The target is Mini-ribonuclease 3 from Eubacteriales.

Target sequence: MEPILYSKTEATRMLHLALAFVGDAVYELYIRTHILSDGNMTAGALHKTAIKYVCAHGQAYAAEMLKDKLSEEETYIFKRGRNAWSATVPKNCNVTEYRQATGLEALIGYLHLIGEKDRTDEILSFCVSQIDQKEE

Starting minibinder sequence: QKKFFHFSDKQVEYLKEMRAEFRELKKAFKYLLKNADDNDKKGKKILKDEIAWSQKHIKGLNSFLKAVKQ

A model of the two together, with the target as the first chain:
């Protein structure tokens, strides 16, 4: 592997993007595993249910509901992930929601990679419950 | 030197465990597709899409694990 030289800013951004990548995978895996365990889910309901949780709008809403329930450390990780996305936002997306979703994913990725399984599950379950309540 | 970030052996282990979970999820969707009603074309398409999505994450984790290994 060739040496990679990064500025301090670039290294920080790359770390948070790596955390968000992991967190995206954890979150999406949780949602689909949760849906499949229901047993009564039709194929149509599976698609509709998964989308409401995994889209940036849903994740941004869950992140907003979560903010008062995070520790100082968790808040720090969330904010760094959210703010690291300042220069490379996908075209034609809601920037605020995308950044909020990225912050949430960075937090989830962080907790997963440090082995905080109970806290990770608690946060994931909370996100699902909040999105469900919003749609009622 | 390689100083800006790296993943420990334990963190790599967690990533490999997550990849295994996606493989199991892919198997579950394949099972559902195999047993789906042939007349439920919409349901079968949704299951095919979920299989492809599962594979996409497996491939992404493969590439990510290759990039972060020491």
């Amino acid at each position: 592997m060739e040496p990679i030289l990064y500025s301090k800013t670039e290294a920080t951004r790359m770390l948070h993007l790596a955390l968000a990548f992991v967190g995206d995978a954890v979150y999406e895996l949780y949602i689909r595993t949760h849906i499949l365990s229901d047993g009564n889910m039709t194929a149509g309901a599976l698609h509709k249910t998964a989308i409401k949780y995994v889209c940036a709008h849903g994740q941004a809403y869950a992140a907003e509901m979560l903010k008062d329930k995070l520790s100082e450390e968790e808040t720090y990780i969330f904010k760094r992930g959210r703010n690291a996305w300042s220069a490379t936002v996908p075209k034609n997306c809601n920037v605020t929601e995308y950044r909020q979703a990225t912050g949430l994913e960075a937090l989830i990725g962080y907790l997963h990679l440090i082995g905080e399984k109970d806290r990770t599950d608690e946060i994931l379950s909370f996100c699902v419950s909040q999105i469900d309540q919003k749609e009622e | 030197q390689k100083k800006f970030f790296h993943f420990s052996d334990k963190q790599v282990e967690y990533l490999k465990e997550m990849r295994a979970e996606f493989r199991e999820l892919k198997k579950a969707f394949k099972y559902l597709l195999k047993n789906a009603d042939d007349n439920d074309k919409k349901g079968k398409k949704i299951l095919k899409d979920e299989i492809a999505w599962s594979q996409k994450h497996i491939k992404g984790l493969n590439s990510f694990l290759k990039a972060v290994k020491q």

All structures are computed, and each effect reflects a prediction of interface quality rather than a measurement.

Replacing F with T at position 22 of the binder yields a looser predicted binder. In the parent sequence, this helix 1 ring rests against target A25 and L29, whereas the variant cannot be placed reliably on the target. Threonine is probably too small and polar to cover that patch.

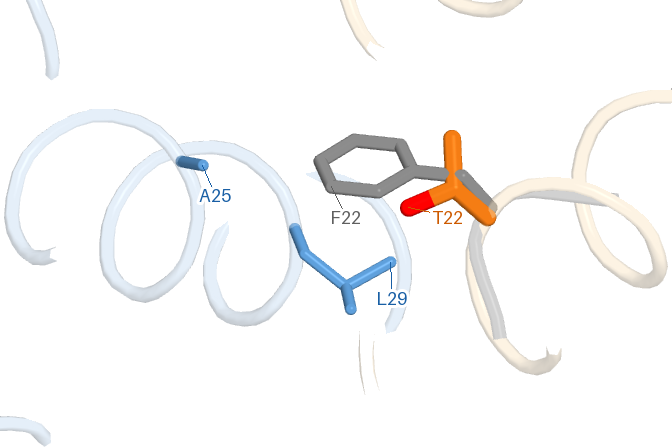
F to T at position 22, with the old side chain gray, the new one orange and target A25 and L29 blue. In every panel, a dashed line is a polar contact in that particular model; the discussion ignores those that don't recur across predictions.

The replacement Y to R at position 14 leaves the predicted interaction about where it was. Tyrosine's packing against target L113 and G115 gives way to a hydrogen bond with the L113 backbone, and binder E50 stops packing against target R32. The gain and losses may offset each other, and Y14 stays.

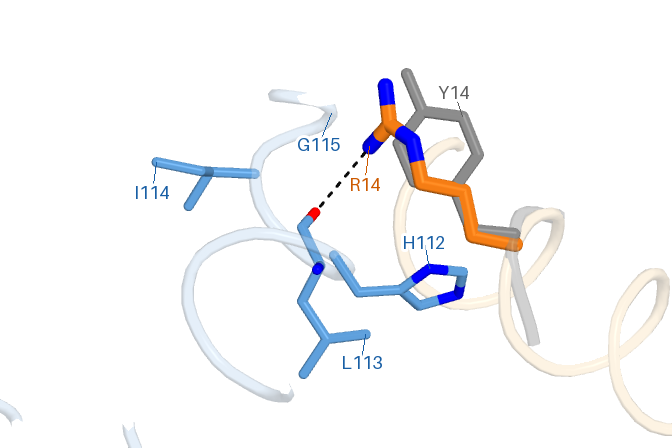
Y to R at position 14, beside target H112 through G115.

With F to Y at position 5, modelled binding appears unaffected. This loop phenylalanine lies against target M14 and L15, while tyrosine only grazes L15. That packing seems dispensable, but the variant offers no gain and is set aside.

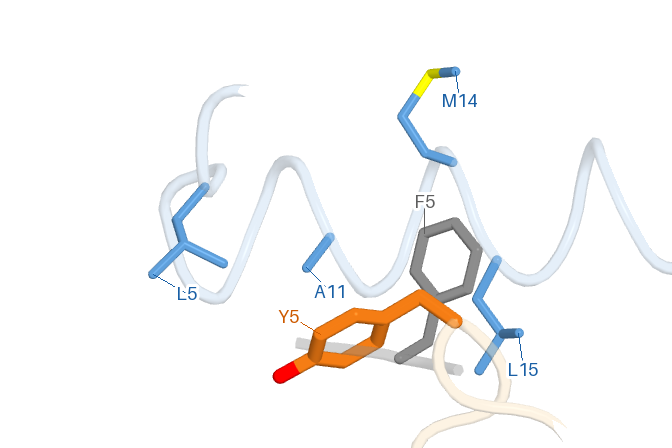
F to Y at position 5, near target M14 and L15.

For L to N at position 15, the prediction is a large impairment. Leucine on helix 1 sits against target V22 and L113, and with asparagine no dependable binding arrangement emerges. A polar amide is probably costly to bury between those nonpolar side chains.

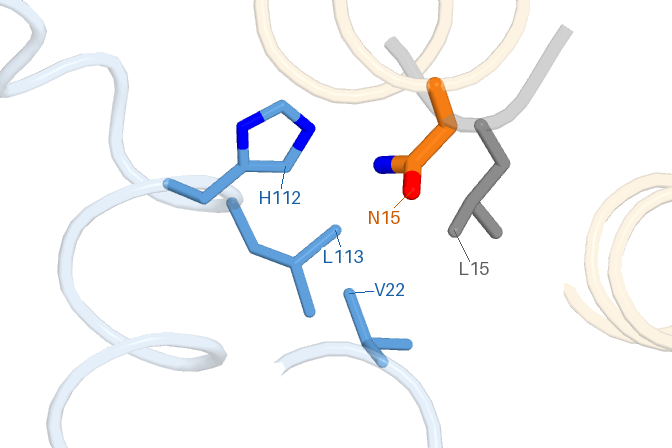
L to N at position 15, with target V22, H112 and L113.

Replacing E with I at position 21 yields a much looser predicted binder. Glutamate leans on target L29, and the variant's placement is uncertain. Isoleucine might seem a natural partner for leucine, but its branching close to the backbone may fit poorly here.

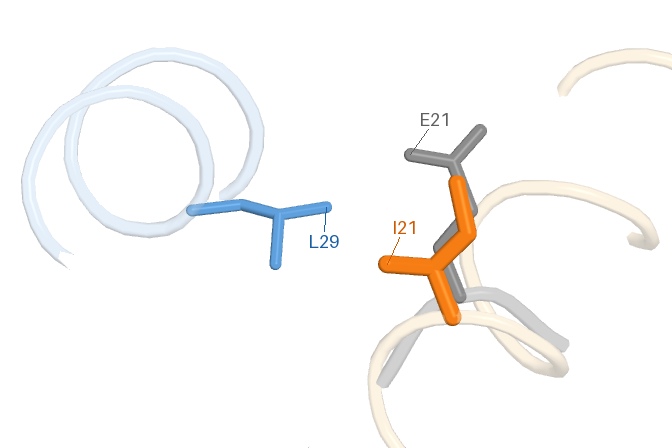
E to I at position 21, beside target L29.

The replacement Y to P at position 14 leaves the computed interaction essentially unchanged. Proline meets target H112 instead of L113 and G115, and binder Q11 loses its contact with L113. Proline usually disturbs a helix, and the contacts do not explain its tolerance here. Y14 is retained.

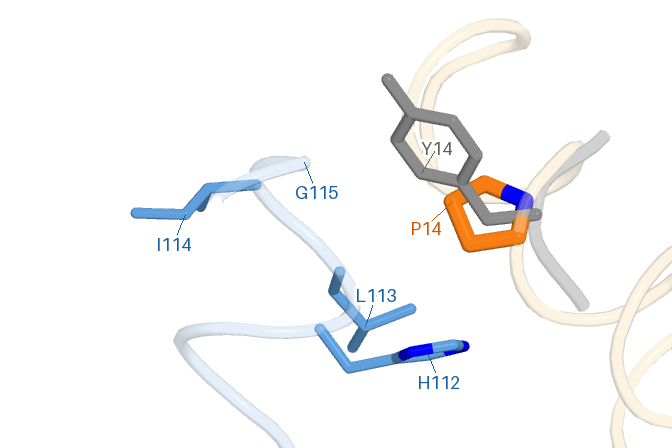
Y to P at position 14, beside target H112 through G115.

With H to Y at position 57, predicted binding appears enhanced. Histidine on helix 2 contacts only target A25, while tyrosine also lies against D24 and E28 and hydrogen bonds to D24. Its longer reach toward these acids seems to outweigh the loss of packing between binder E50 and target R32. This variant becomes the parent sequence.

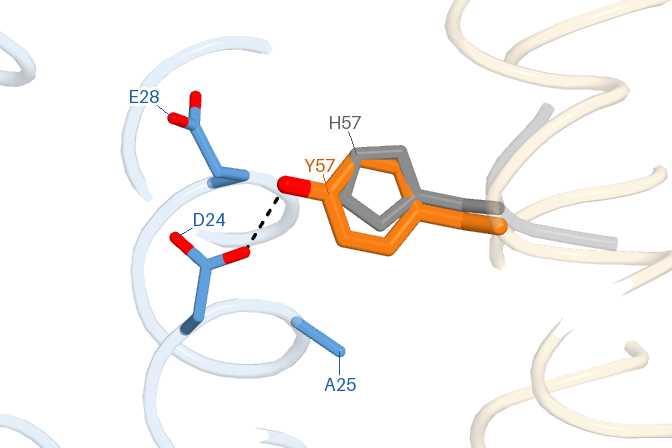
H to Y at position 57, with target D24, A25 and E28.

For F to S at position 22, a severe impairment is expected. The parent's ring covers target A25 and L29, but the serine variant has no trustworthy bound position. As with threonine, the likely cause is lost hydrophobic bulk.

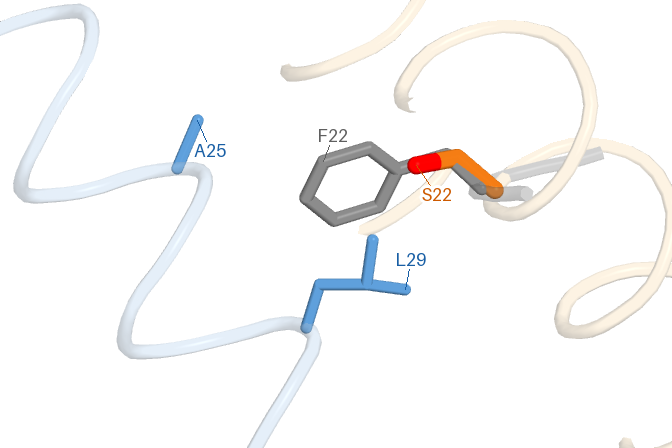
F to S at position 22, overlaid on the parent's pose near target A25 and L29.

Replacing Y with R at position 57 yields a tighter predicted binder. Tyrosine's hydrogen bond gives way to salt bridges with target D24 and E28, and binder W53 gains a hydrogen bond to E28. A long, positively charged side chain plausibly suits this acidic pair better than a neutral hydroxyl does. R57 is carried forward.

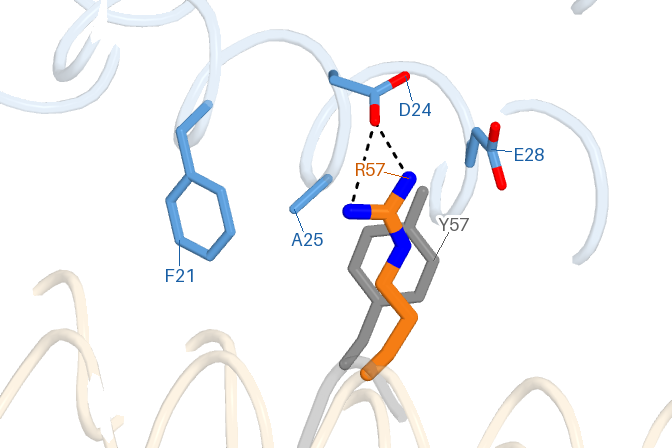
Y to R at position 57, with target F21, D24, A25 and E28.

The replacement K to L at position 2 makes little difference to the modelled interaction. Neither residue keeps a lasting contact with the target from this loop position, which probably explains the indifference. K2 stays.

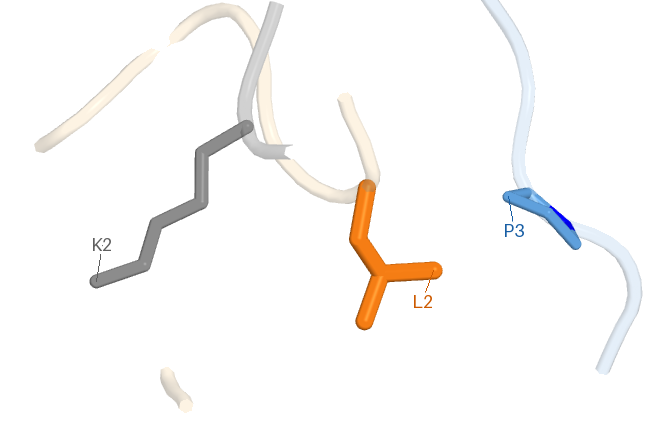
K to L at position 2 near target P3, with the parent overlaid on the variant's pose.

With E to G at position 21, computed binding appears enhanced. Glycine only brushes target L29, where glutamate packed, and binder W53 loses its hydrogen bond to target E28. However, binder Y14 gains packing and a backbone hydrogen bond with target H112, and binder E17 forms a salt bridge with target K117. Removing the side chain may let helix 1 settle more favorably, which would also fit the poor result with isoleucine. G21 joins the parent sequence.

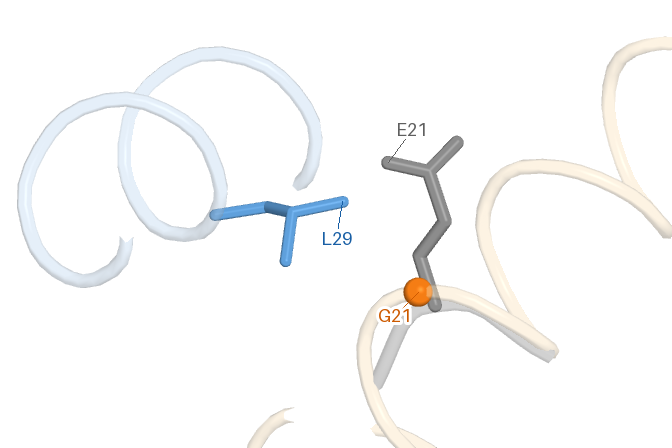
E to G at position 21, beside target L29.

For Q to M at position 11, the prediction is a large loss of binding. Both side chains rest against target L113, so the contacts do not account for the drop.

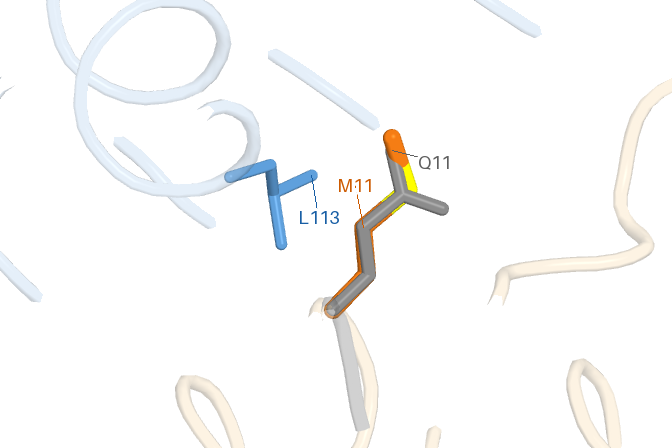
Q to M at position 11, beside target L113.

Replacing L with A at position 32 yields a looser binder in the prediction. Leucine makes only glancing contact with target L36, and alanine has no consistent contact, although binder L25 now packs against L36. The leucine may help support the binder's own fold, but that is conjecture.

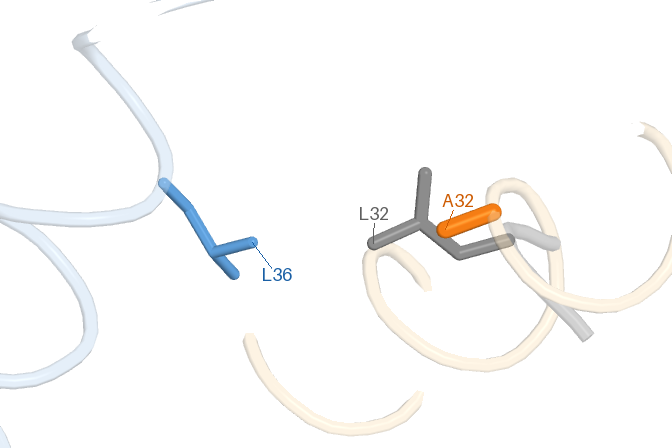
L to A at position 32, near target L36.

The replacement E to K at position 50 greatly weakens the predicted interaction. Glutamate on helix 2 forms a salt bridge with target R32 and lies against target L46, while the variant finds no convincing fit. Lysine would put a positive charge beside the arginine, so repulsion is a likely cause.

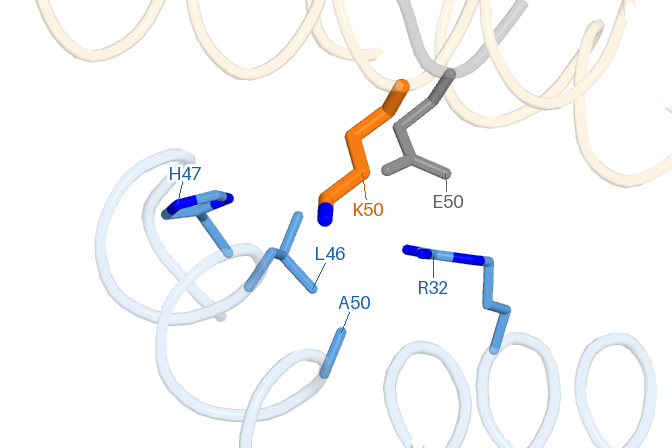
E to K at position 50, with target R32, L46 and H47.

With M to L at position 18, modelled binding appears enhanced. Both residues contact target A25 and V26, so no new partner explains the gain. Leucine is less flexible and may fill this nonpolar site at a lower entropic cost. L18 enters the parent sequence.

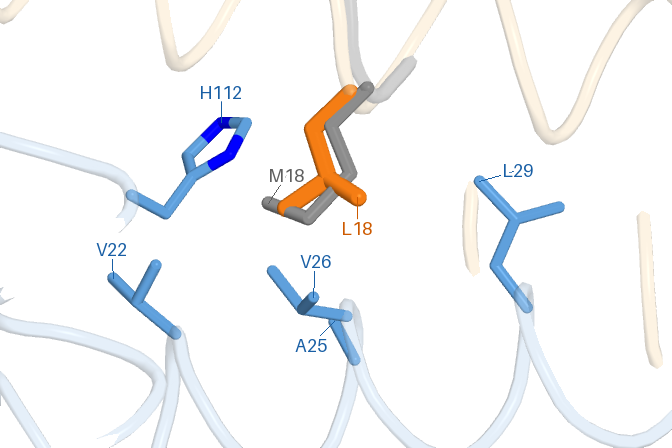
M to L at position 18, among target V22, A25, V26 and L29.

For F to T at position 22, now in the updated parent sequence, the prediction is again an impairment. Threonine skims target L29 and loses the ring's contact with A25. Binder W53 regains its hydrogen bond to target E28, which apparently cannot make up for the missing packing.

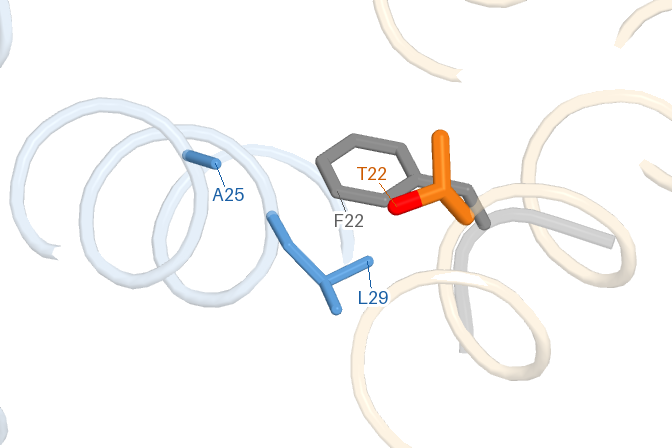
F to T at position 22, with target A25 and L29.

Replacing Y with R at position 14 yields a binder predicted to match the current parent sequence. Arginine keeps tyrosine's contacts with target H112, L113 and G115 and adds a hydrogen bond to the L113 backbone, while binder E17 loses its salt bridge to target K117. The trade appears even, and Y14 stays.

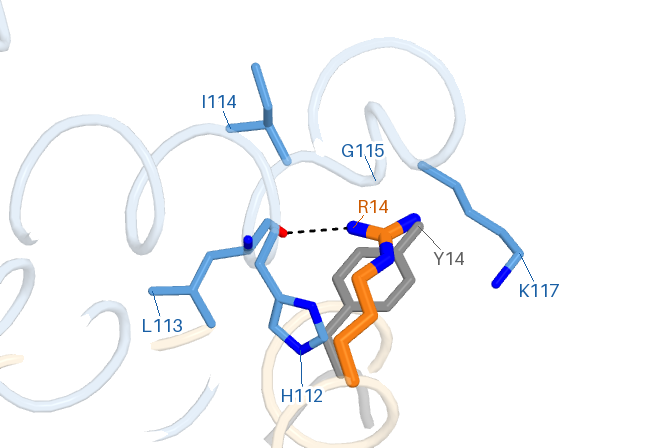
Y to R at position 14, with target H112, L113, G115 and K117.

The replacement F to Y at position 5 again leaves the expected interaction about the same. Phenylalanine lies against target M14, L15 and A18, whereas tyrosine moves to target Y6. The binder's loop may have several comparable resting places, and F5 is kept.

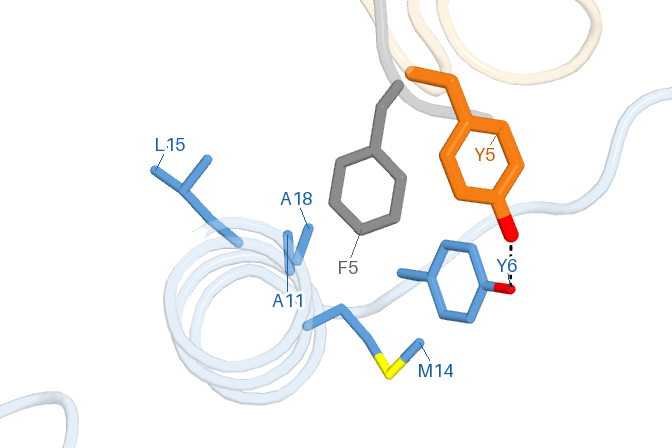
F to Y at position 5, with target Y6, M14, L15 and A18.

The best design carries M to L at position 18, E to G at position 21 and H to R at position 57, reached by way of tyrosine. It is predicted to bind far better than the starting sequence, with a confidently modelled interface.

Final sequence: QKKFFHFSDKQVEYLKELRAGFRELKKAFKYLLKNADDNDKKGKKILKDEIAWSQKRIKGLNSFLKAVKQ

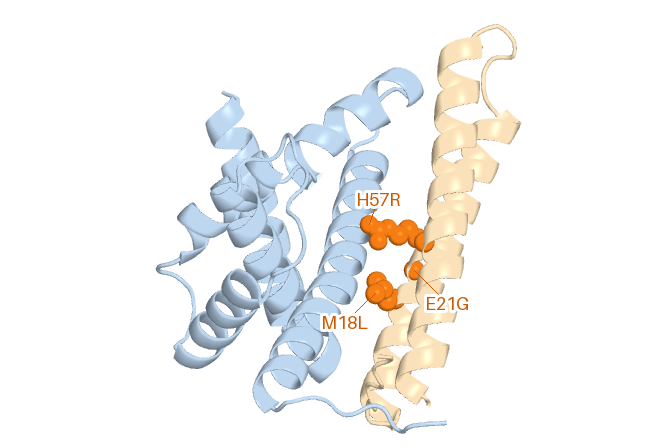
The final complex, with the target pale blue, the binder pale orange and side chains that differ from the start as orange spheres.

The predictions favor a binder that lays hydrophobic side chains along the target's nonpolar surface. On helix 1, L15 meets target V22 and L113, L18 meets A25 and V26, and F22 covers A25 and L29. Leucine is preferred to methionine at position 18, and small polar residues are best avoided at positions 15 and 22. Binder L25, F29, W53 and F64 extend the packing, though no variant tests them.

On helix 2, the predictions favor complementary charges: arginine at position 57 for target D24 and E28, and glutamate rather than lysine at position 50 for target R32. Elsewhere in the binder, position 21 does best with glycine and poorly with isoleucine, while positions 2, 5 and 14 tolerate the replacements tried without gaining from them. Binder Q11 and L32 are worth keeping, since replacing either costs more predicted binding than its contacts suggest.